# Substitutions in an antibody Fv against L-rhamnose mutarotase

The target was L-rhamnose mutarotase from Pseudomonadota: MQIRAFRMSLNPGQEVEYQRRHAEIWPDLAELLKASGIRWYRIFLDREHHALFALMFLEDEHQVDCLPEQAIMQKWWEYMADLMPANADKSPVSVDLEEMFSLYPQVMP

The starting binder was an antibody Fv with a heavy chain (HC) and a light chain (LC): VH: QVQLVQSGAEVKKPGASVKVSCKAFGYTFTSYDIHWVRQAPGQGLEWVGWIMLKSGNTNYAQKFQGRVTMTRDTSISTAYMELSRLRSDDTAVYYCARDNPEGLEMDIWGQGTMVTVSS VL: DIQMTQSPSSVSASVGDRVTIACRASESILKFLNWYQQRPGKAPQLLIYAADRLQSGVPSRFSGSGSGTDFTLTINSLQPEDFATYYCQQVVFSFYTFGGGTKLEIK

Here is the predicted structure of the unmutated complex.
Amino acid sequence: MQIRAFRMSLNPGQEVEYQRRHAEIWPDLAELLKASGIRWYRIFLDREHHALFALMFLEDEHQVDCLPEQAIMQKWWEYMADLMPANADKSPVSVDLEEMFSLYPQVMP
Amino acid sequence: QVQLVQSGAEVKKPGASVKVSCKAFGYTFTSYDIHWVRQAPGQGLEWVGWIMLKSGNTNYAQKFQGRVTMTRDTSISTAYMELSRLRSDDTAVYYCARDNPEGLEMDIWGQGTMVTVSS
Amino acid sequence: DIQMTQSPSSVSASVGDRVTIACRASESILKFLNWYQQRPGKAPQLLIYAADRLQSGVPSRFSGSGSGTDFTLTINSLQPEDFATYYCQQVVFSFYTFGGGTKLEIK
């Protein structure tokens, strides 16, 4: 089990819409994310700084690094790009975060 | 009625270019994407590429890279495919098809445009 | 690039027959496979998406199955309107790929 953490930004004023779109996540996208080996995934908002903090728990043989090549993932990023800073390929601009502490050295499911 | 209506048949000489149009009716044009698919006489379907209609971003099949350009005019709900440096093996029916915005299916197809390349 | 192989390339059958058409992907495409029907001189029409889900308006005699690399389209009790060419299509990757097609002819 692996952990990945990263930070993204949200355009000011887009908090409700961001949450609404994820509450209505496309079924085909949800299936792809699960099939890629994501066991647990949460995104948290720091409203003051407009920052989104994401935490993923991944299976050891996950295929998350293949997601940028997947059609439904690209369609989702295109759909979300009006709410947040995005790269040329429409993926969210993100910064990988370094783990600084773990009380439980094994990843919980 | 949801439909895609394509421009009429074209006859071209080798080395020329062709621009096929695909006009959408009955739905919000920029909420979907458009694919182009061709079929040579007696042959199977061949994917040419797609355009994401909101952004204008494109993806082309490798064999068409450098010869195909896909564009759109959102003010008249019309997508375009231009193929340059035509050769005889580009003779085909060219279809446009819309792609479901939340799924992966080409659910509505245009009637097709015959492009004939002959000297 | 992902390769999509259909078999057989053609099949002869009679009205009322059951026909099965196979499609194989060169690598896993999960369940992201579509089936299309094309009658002579017409544009293709979507039959099945996500490997096994019938498009609205498609008769229940059509069914799809499979996941990963091996997929089938089954037509139970063929009707005269079912004589056409059938294509599978992978839609996992941003470069969509069709199979070579299977022509279903009346015996």

The site was mostly helical. Target W26, D28, L32 and A35 formed one part, and the stretch from P68 to E78 formed another, with the loop residues A88 to K90 nearby. It mixed nonpolar side chains, such as A71 and I72, with charged ones, such as E69 and K75.

Antibody residues carry an HC or LC prefix and are numbered sequentially along each chain; residues without one belong to the target. All structures and binding outcomes here were computed, not measured. Each variant was compared with its parent, the best design up to that point.

## LC S94D

LC S94D, in CDR-L3, was predicted to destabilize the complex and was dropped. The serine had formed a backbone-to-backbone hydrogen bond with target E69. The variant could not be placed reliably, so the reason is an inference: aspartate may have brought a negative charge too close to that glutamate.

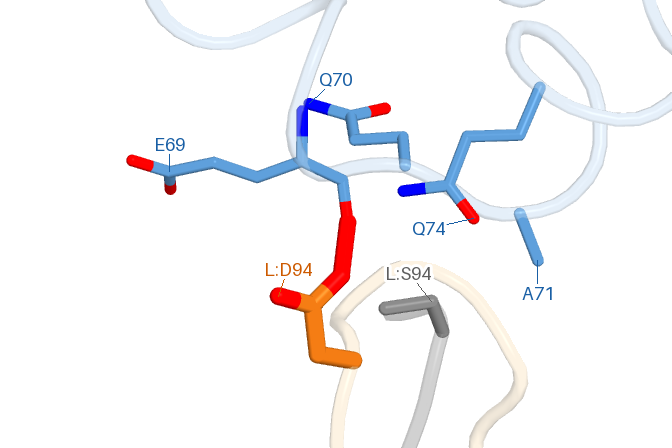
LC S94D is shown with target E69, Q70, A71 and Q74, with the old side chain in gray, the new one in orange and the target residues in blue. Throughout, dashed lines are the polar contacts of just the one model drawn; a bond that most other predictions lack is treated as absent in the text.

## HC P101E

The CDR-H3 substitution HC P101E underperformed in silico, leaving the starting design as the parent. The proline had only grazed target W26 and K75, and no dependable binding geometry emerged with glutamate. A nearby lysine does not guarantee a salt bridge, and the rigid proline may have helped shape the loop.

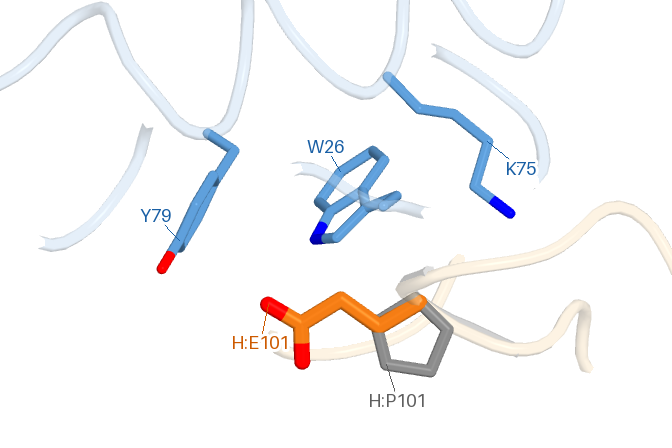
HC P101E is shown with target W26, K75 and Y79.

## LC Y96W

With LC Y96W, in CDR-L3, the modelled interaction got stronger, and the variant became the parent. Tyrosine had rested against target A71, whereas tryptophan made only light contact with it. Elsewhere, HC L104 gained packing against target K75. The larger ring may therefore have helped indirectly, by adjusting how CDR-H3 met the helix.

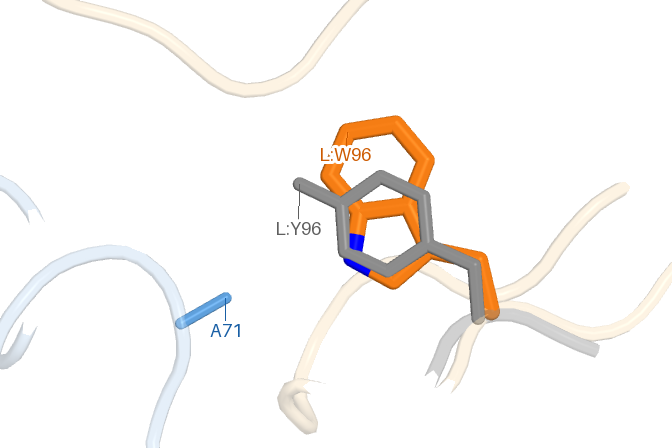
LC Y96W is shown beside target A71.

## HC D99S and HC N100G

Combining HC D99S and HC N100G in CDR-H3 was predicted to impair binding severely, and neither was kept. Both parent residues had engaged target K75, the aspartate through a salt bridge and the asparagine through a backbone hydrogen bond. The variant had no reliable placement. Serine removed the charge and glycine probably loosened the loop, but their effects could not be separated.

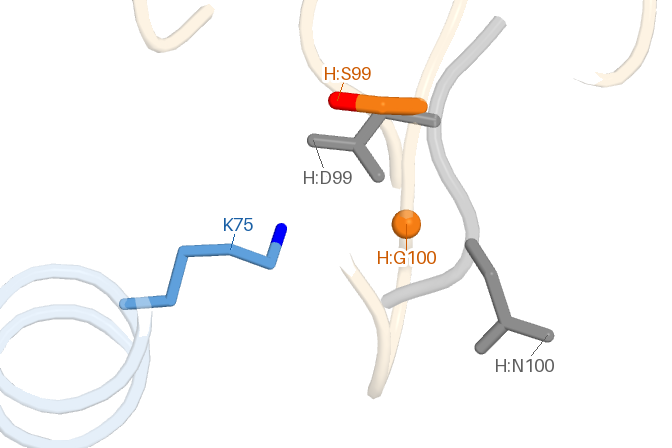
HC D99S and HC N100G are shown with target K75.

## HC L104V

HC L104V, also in CDR-H3, was predicted to be neutral, so leucine stayed. It had lain against target A71, I72 and K75, and the shorter valine kept the first two. Meanwhile, HC W50 and LC W96 gained packing against A71, and LC F32 against I72, which may have offset the lost reach.

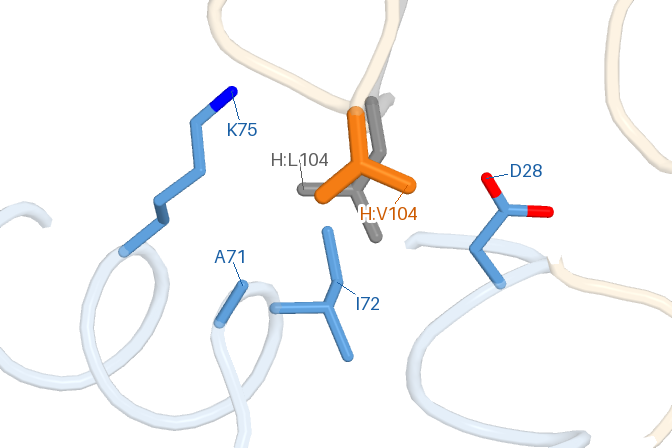
HC L104V is shown among target D28, A71, I72 and K75.

## LC K31S

The modelled interaction was essentially unchanged by LC K31S, in CDR-L1, which was not carried forward. Lysine had just brushed target E31, while serine hydrogen-bonded to it, and LC W96 gained packing against A71. A new hydrogen bond can add little when its partners must give up bonds to water, which may have happened here.

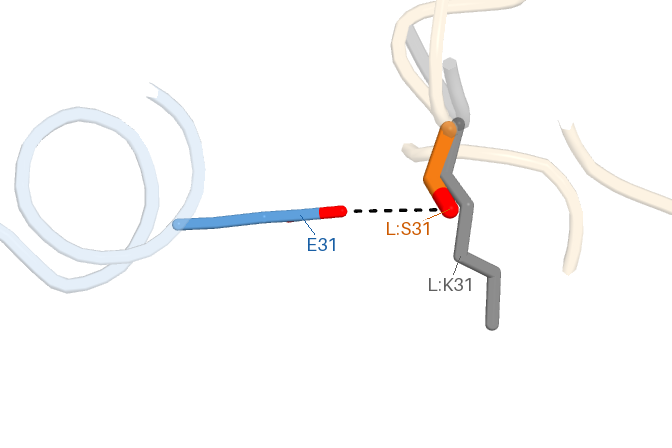
LC K31S is shown next to target E31.

## LC L30W and LC K31N

The CDR-L1 pair LC L30W and LC K31N was predicted to be deleterious and was discarded. In the parent, leucine sat against target A35 and lysine lightly touched E31. The variant's position on the target was uncertain. Tryptophan may have been too bulky beside the helix, although the asparagine could also have contributed.

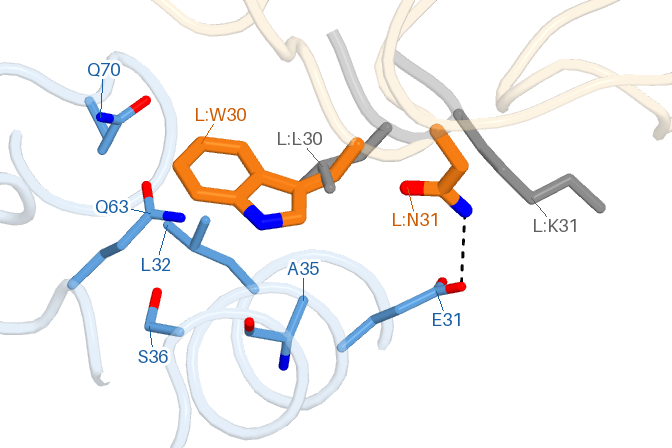
LC L30W and LC K31N are shown with target residues including E31, L32, A35 and S36.

## LC F93N

LC F93N, in CDR-L3, was predicted to stabilize the complex and joined LC Y96W in the parent. Phenylalanine had packed against target Q70, while asparagine only skimmed E69, Q70 and A71. However, the adjacent LC S94 gained a hydrogen bond to Q74, and HC W50 gained packing against A71. Removing the ring plausibly let the surrounding residues settle more closely.

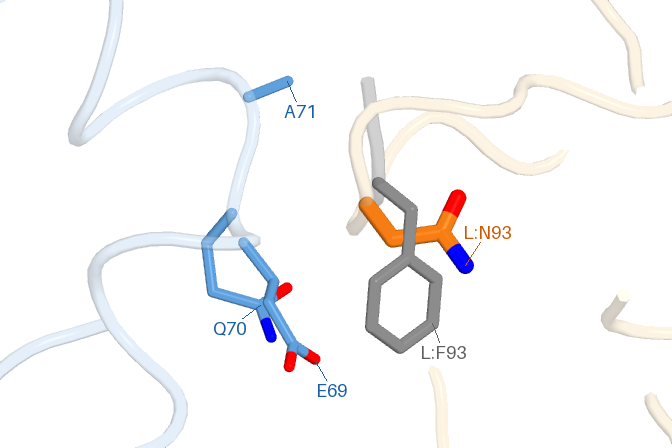
LC F93N is shown with target E69, Q70 and A71.

## HC N100Q and LC V92P

When HC N100Q in CDR-H3 was paired with LC V92P in CDR-L3, the modelled interaction got weaker, and the parent was retained. Glutamine preserved the backbone hydrogen bond to target K75. LC V92 had bonded to the backbone of A71, but the proline backbone bonded to Q70 instead. Proline lacks an amide hydrogen and restricts loop geometry, making it a plausible cause, though it was not tested alone.

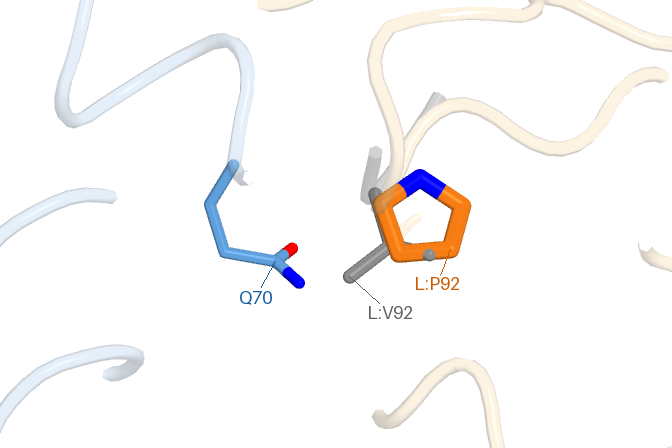
LC V92P is shown beside target Q70.

## HC D99Y and LC A50H

HC D99Y in CDR-H3, together with LC A50H in CDR-L2, was predicted to destabilize the complex greatly and was rejected. The aspartate had formed a salt bridge with target K75, while the alanine had no consistent contact. The variant could not be positioned with confidence. Both variants that removed HC D99 thus fared very poorly, suggesting that its charge mattered, although each carried a second substitution.

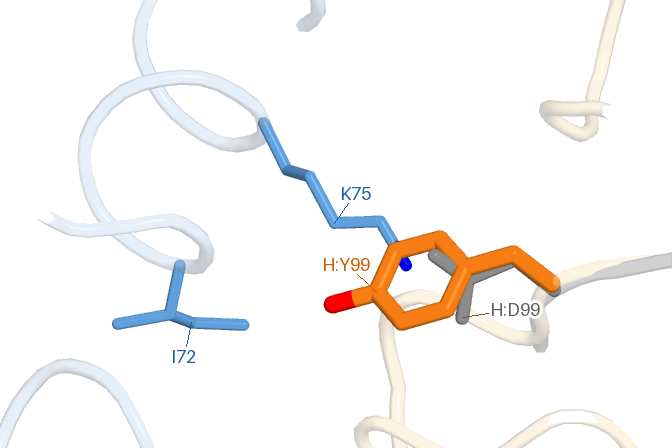
HC D99Y is shown near target I72 and K75, with the variant laid onto the parent's pose.

## HC S55N

HC S55N, in CDR-H2, was predicted to impair binding, so serine remained. Serine had hydrogen-bonded to target E78 through both its backbone and its side chain. Asparagine kept only the side-chain bond, although HC N57 gained a bond to E78. The smaller serine probably allowed a better fit between the loop backbone and the carboxylate.

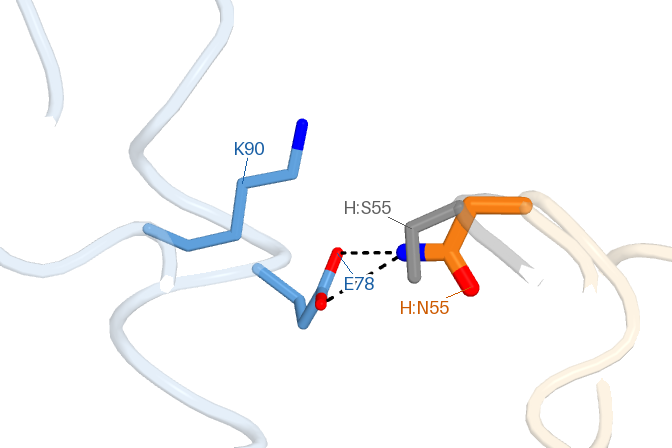
HC S55N is shown with target E78 and K90.

## HC P101E and LC F32Y

A variant with HC P101E in CDR-H3 and LC F32Y in CDR-L1 underperformed the parent in silico and was set aside. Glutamate packed against target W26, which proline had only grazed. Tyrosine exchanged the phenylalanine's packing against D28 and L32 for a hydrogen bond to the D28 backbone. That may have been a poor trade, but HC P101E had been unfavorable alone and could account for the result.

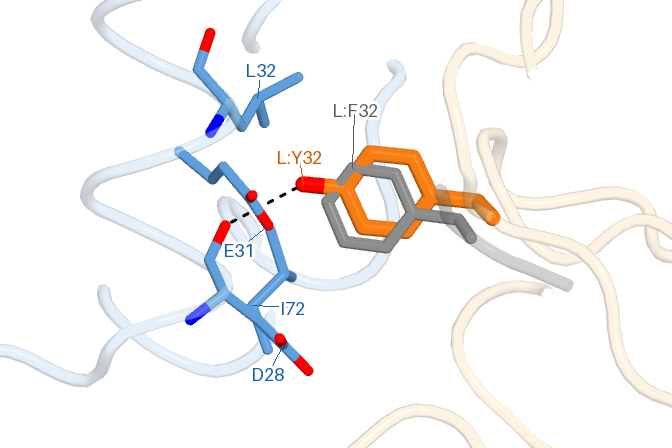
LC F32Y is shown with target D28, E31, L32 and I72.

## HC G103T

HC G103T, in CDR-H3, was predicted to improve binding greatly and was carried forward. The glycine backbone had hydrogen-bonded to target K75, whereas threonine made only glancing contact with D28. The backbone bond from HC N100 to K75 also disappeared. In their place, HC D33 in CDR-H1 formed a salt bridge with K75, and HC P101 packed against it.

Threonine permits fewer backbone conformations than glycine, so it may have reshaped the loop and given the lysine better surroundings. The apparent benefit lay away from the substituted side chain.

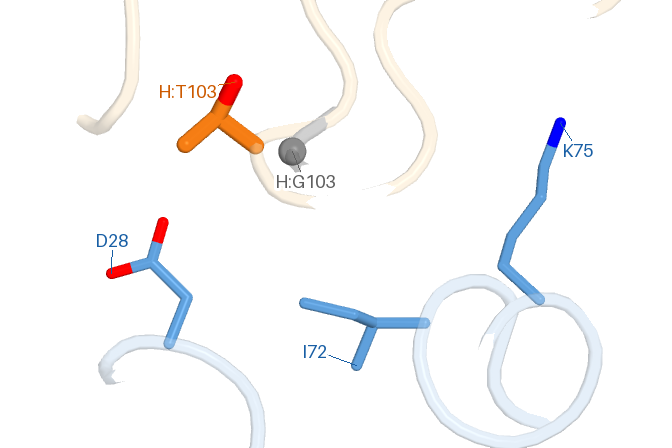
HC G103T is shown with target D28, I72 and K75.

## LC F32V

The modelled interaction got much weaker with LC F32V, in CDR-L1, and phenylalanine was kept. Its ring had spanned target D28, L32 and I72, linking both parts of the site. Valine made no lasting contact. Although hydrophobic, it was probably too short to reach this surface.

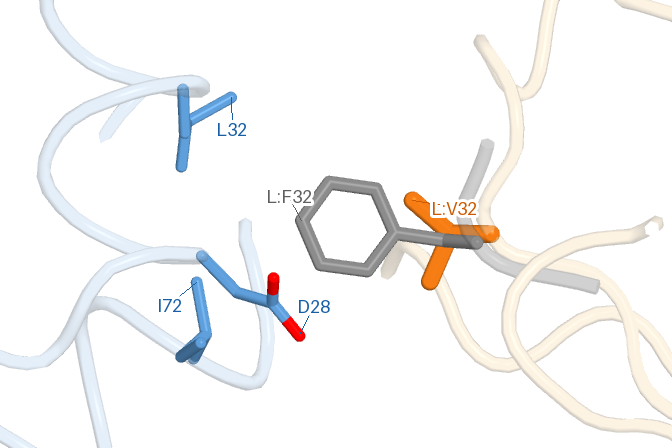
LC F32V is shown with target D28, L32 and I72.

## HC M52L and LC S94V

HC M52L in CDR-H2 and LC S94V in CDR-L3 were together predicted to be beneficial, and both entered the parent. Leucine kept the methionine's packing against target K75 and E78 but gave up Q74, which HC W50 picked up. Valine preserved the backbone bond to E69 and added packing against E69, Q70 and Q74. HC K54 also came to rest against E78, and HC N57 hydrogen-bonded to the A88 backbone.

Polar target residues have carbon-rich stems, which may explain why valine was accommodated where aspartate had been unfavorable. Neither substitution was tested alone, so the credit belongs to the pair.

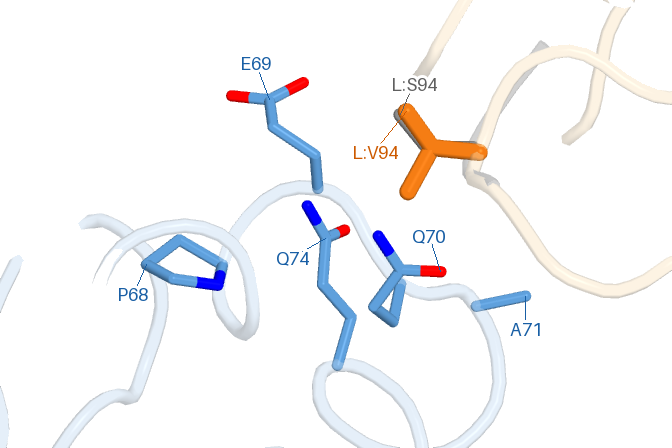
LC S94V is shown with target P68, E69, Q70, A71 and Q74.

## HC L53Y

HC L53Y, in CDR-H2, performed about as well as the parent in silico and was not adopted. Leucine and tyrosine both made marginal contact with target E78. HC K54 gained a salt bridge with target D82, while LC V94 lost its packing against Q70, and these changes may have cancelled out.

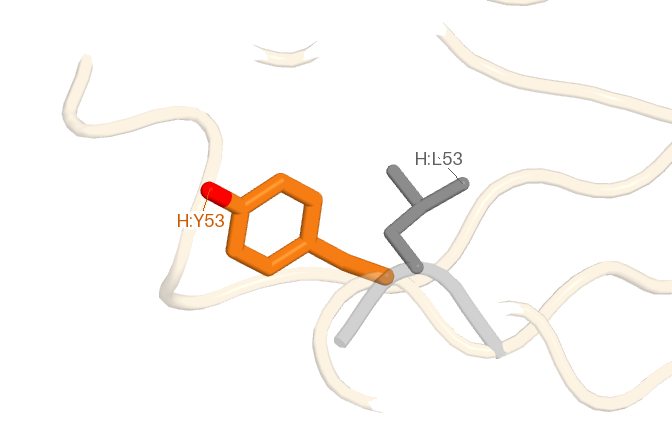
HC L53Y is shown with no target residue close enough to be drawn.

## The best design

The best design carried HC M52L, HC G103T, LC F93N, LC S94V and LC Y96W. It far outperformed the starting Fv in silico, and its interface was predicted with confidence.

Its sequence was: VH: QVQLVQSGAEVKKPGASVKVSCKAFGYTFTSYDIHWVRQAPGQGLEWVGWILLKSGNTNYAQKFQGRVTMTRDTSISTAYMELSRLRSDDTAVYYCARDNPETLEMDIWGQGTMVTVSS VL: DIQMTQSPSSVSASVGDRVTIACRASESILKFLNWYQQRPGKAPQLLIYAADRLQSGVPSRFSGSGSGTDFTLTINSLQPEDFATYYCQQVVNVFWTFGGGTKLEIK

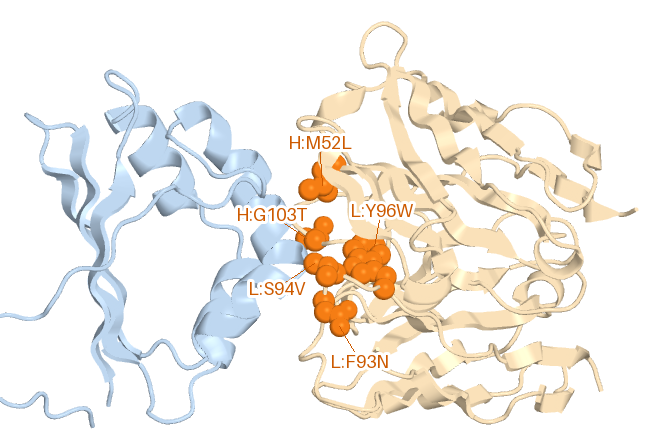
The final complex is shown with the target in pale blue, the binder in pale orange and the side chains that differ from the start as orange spheres.

## What this target wants from a binder

The predictions favored surrounding target K75 with acidic and nonpolar side chains. HC D33 and HC D99 paired with its charge, while HC W50, HC L52, HC P101 and HC L104 packed around it. Threonine was much preferred to glycine at HC 103, and either leucine or valine served at HC 104.

On one side, the predictions favored a large nonpolar ring at LC 32, reaching target D28, L32 and I72. Nearby, LC L30 covered L32 and A35, and LC R53 formed a salt bridge with D28. On the other side, target E78 was better matched by a small serine at HC 55 than by asparagine.

Along target E69 to Q74, the favored CDR-L3 kept backbone hydrogen bonds from LC V92 and LC V94, with a modest polar residue at LC 93 and tryptophan at LC 96.

The predictions argued against acidic residues at LC 94 or HC 101 and against a short side chain at LC 32. Paired substitutions also cautioned, less directly, against removing HC D99 or introducing glycine at HC 100, proline at LC 92 or tryptophan at LC 30.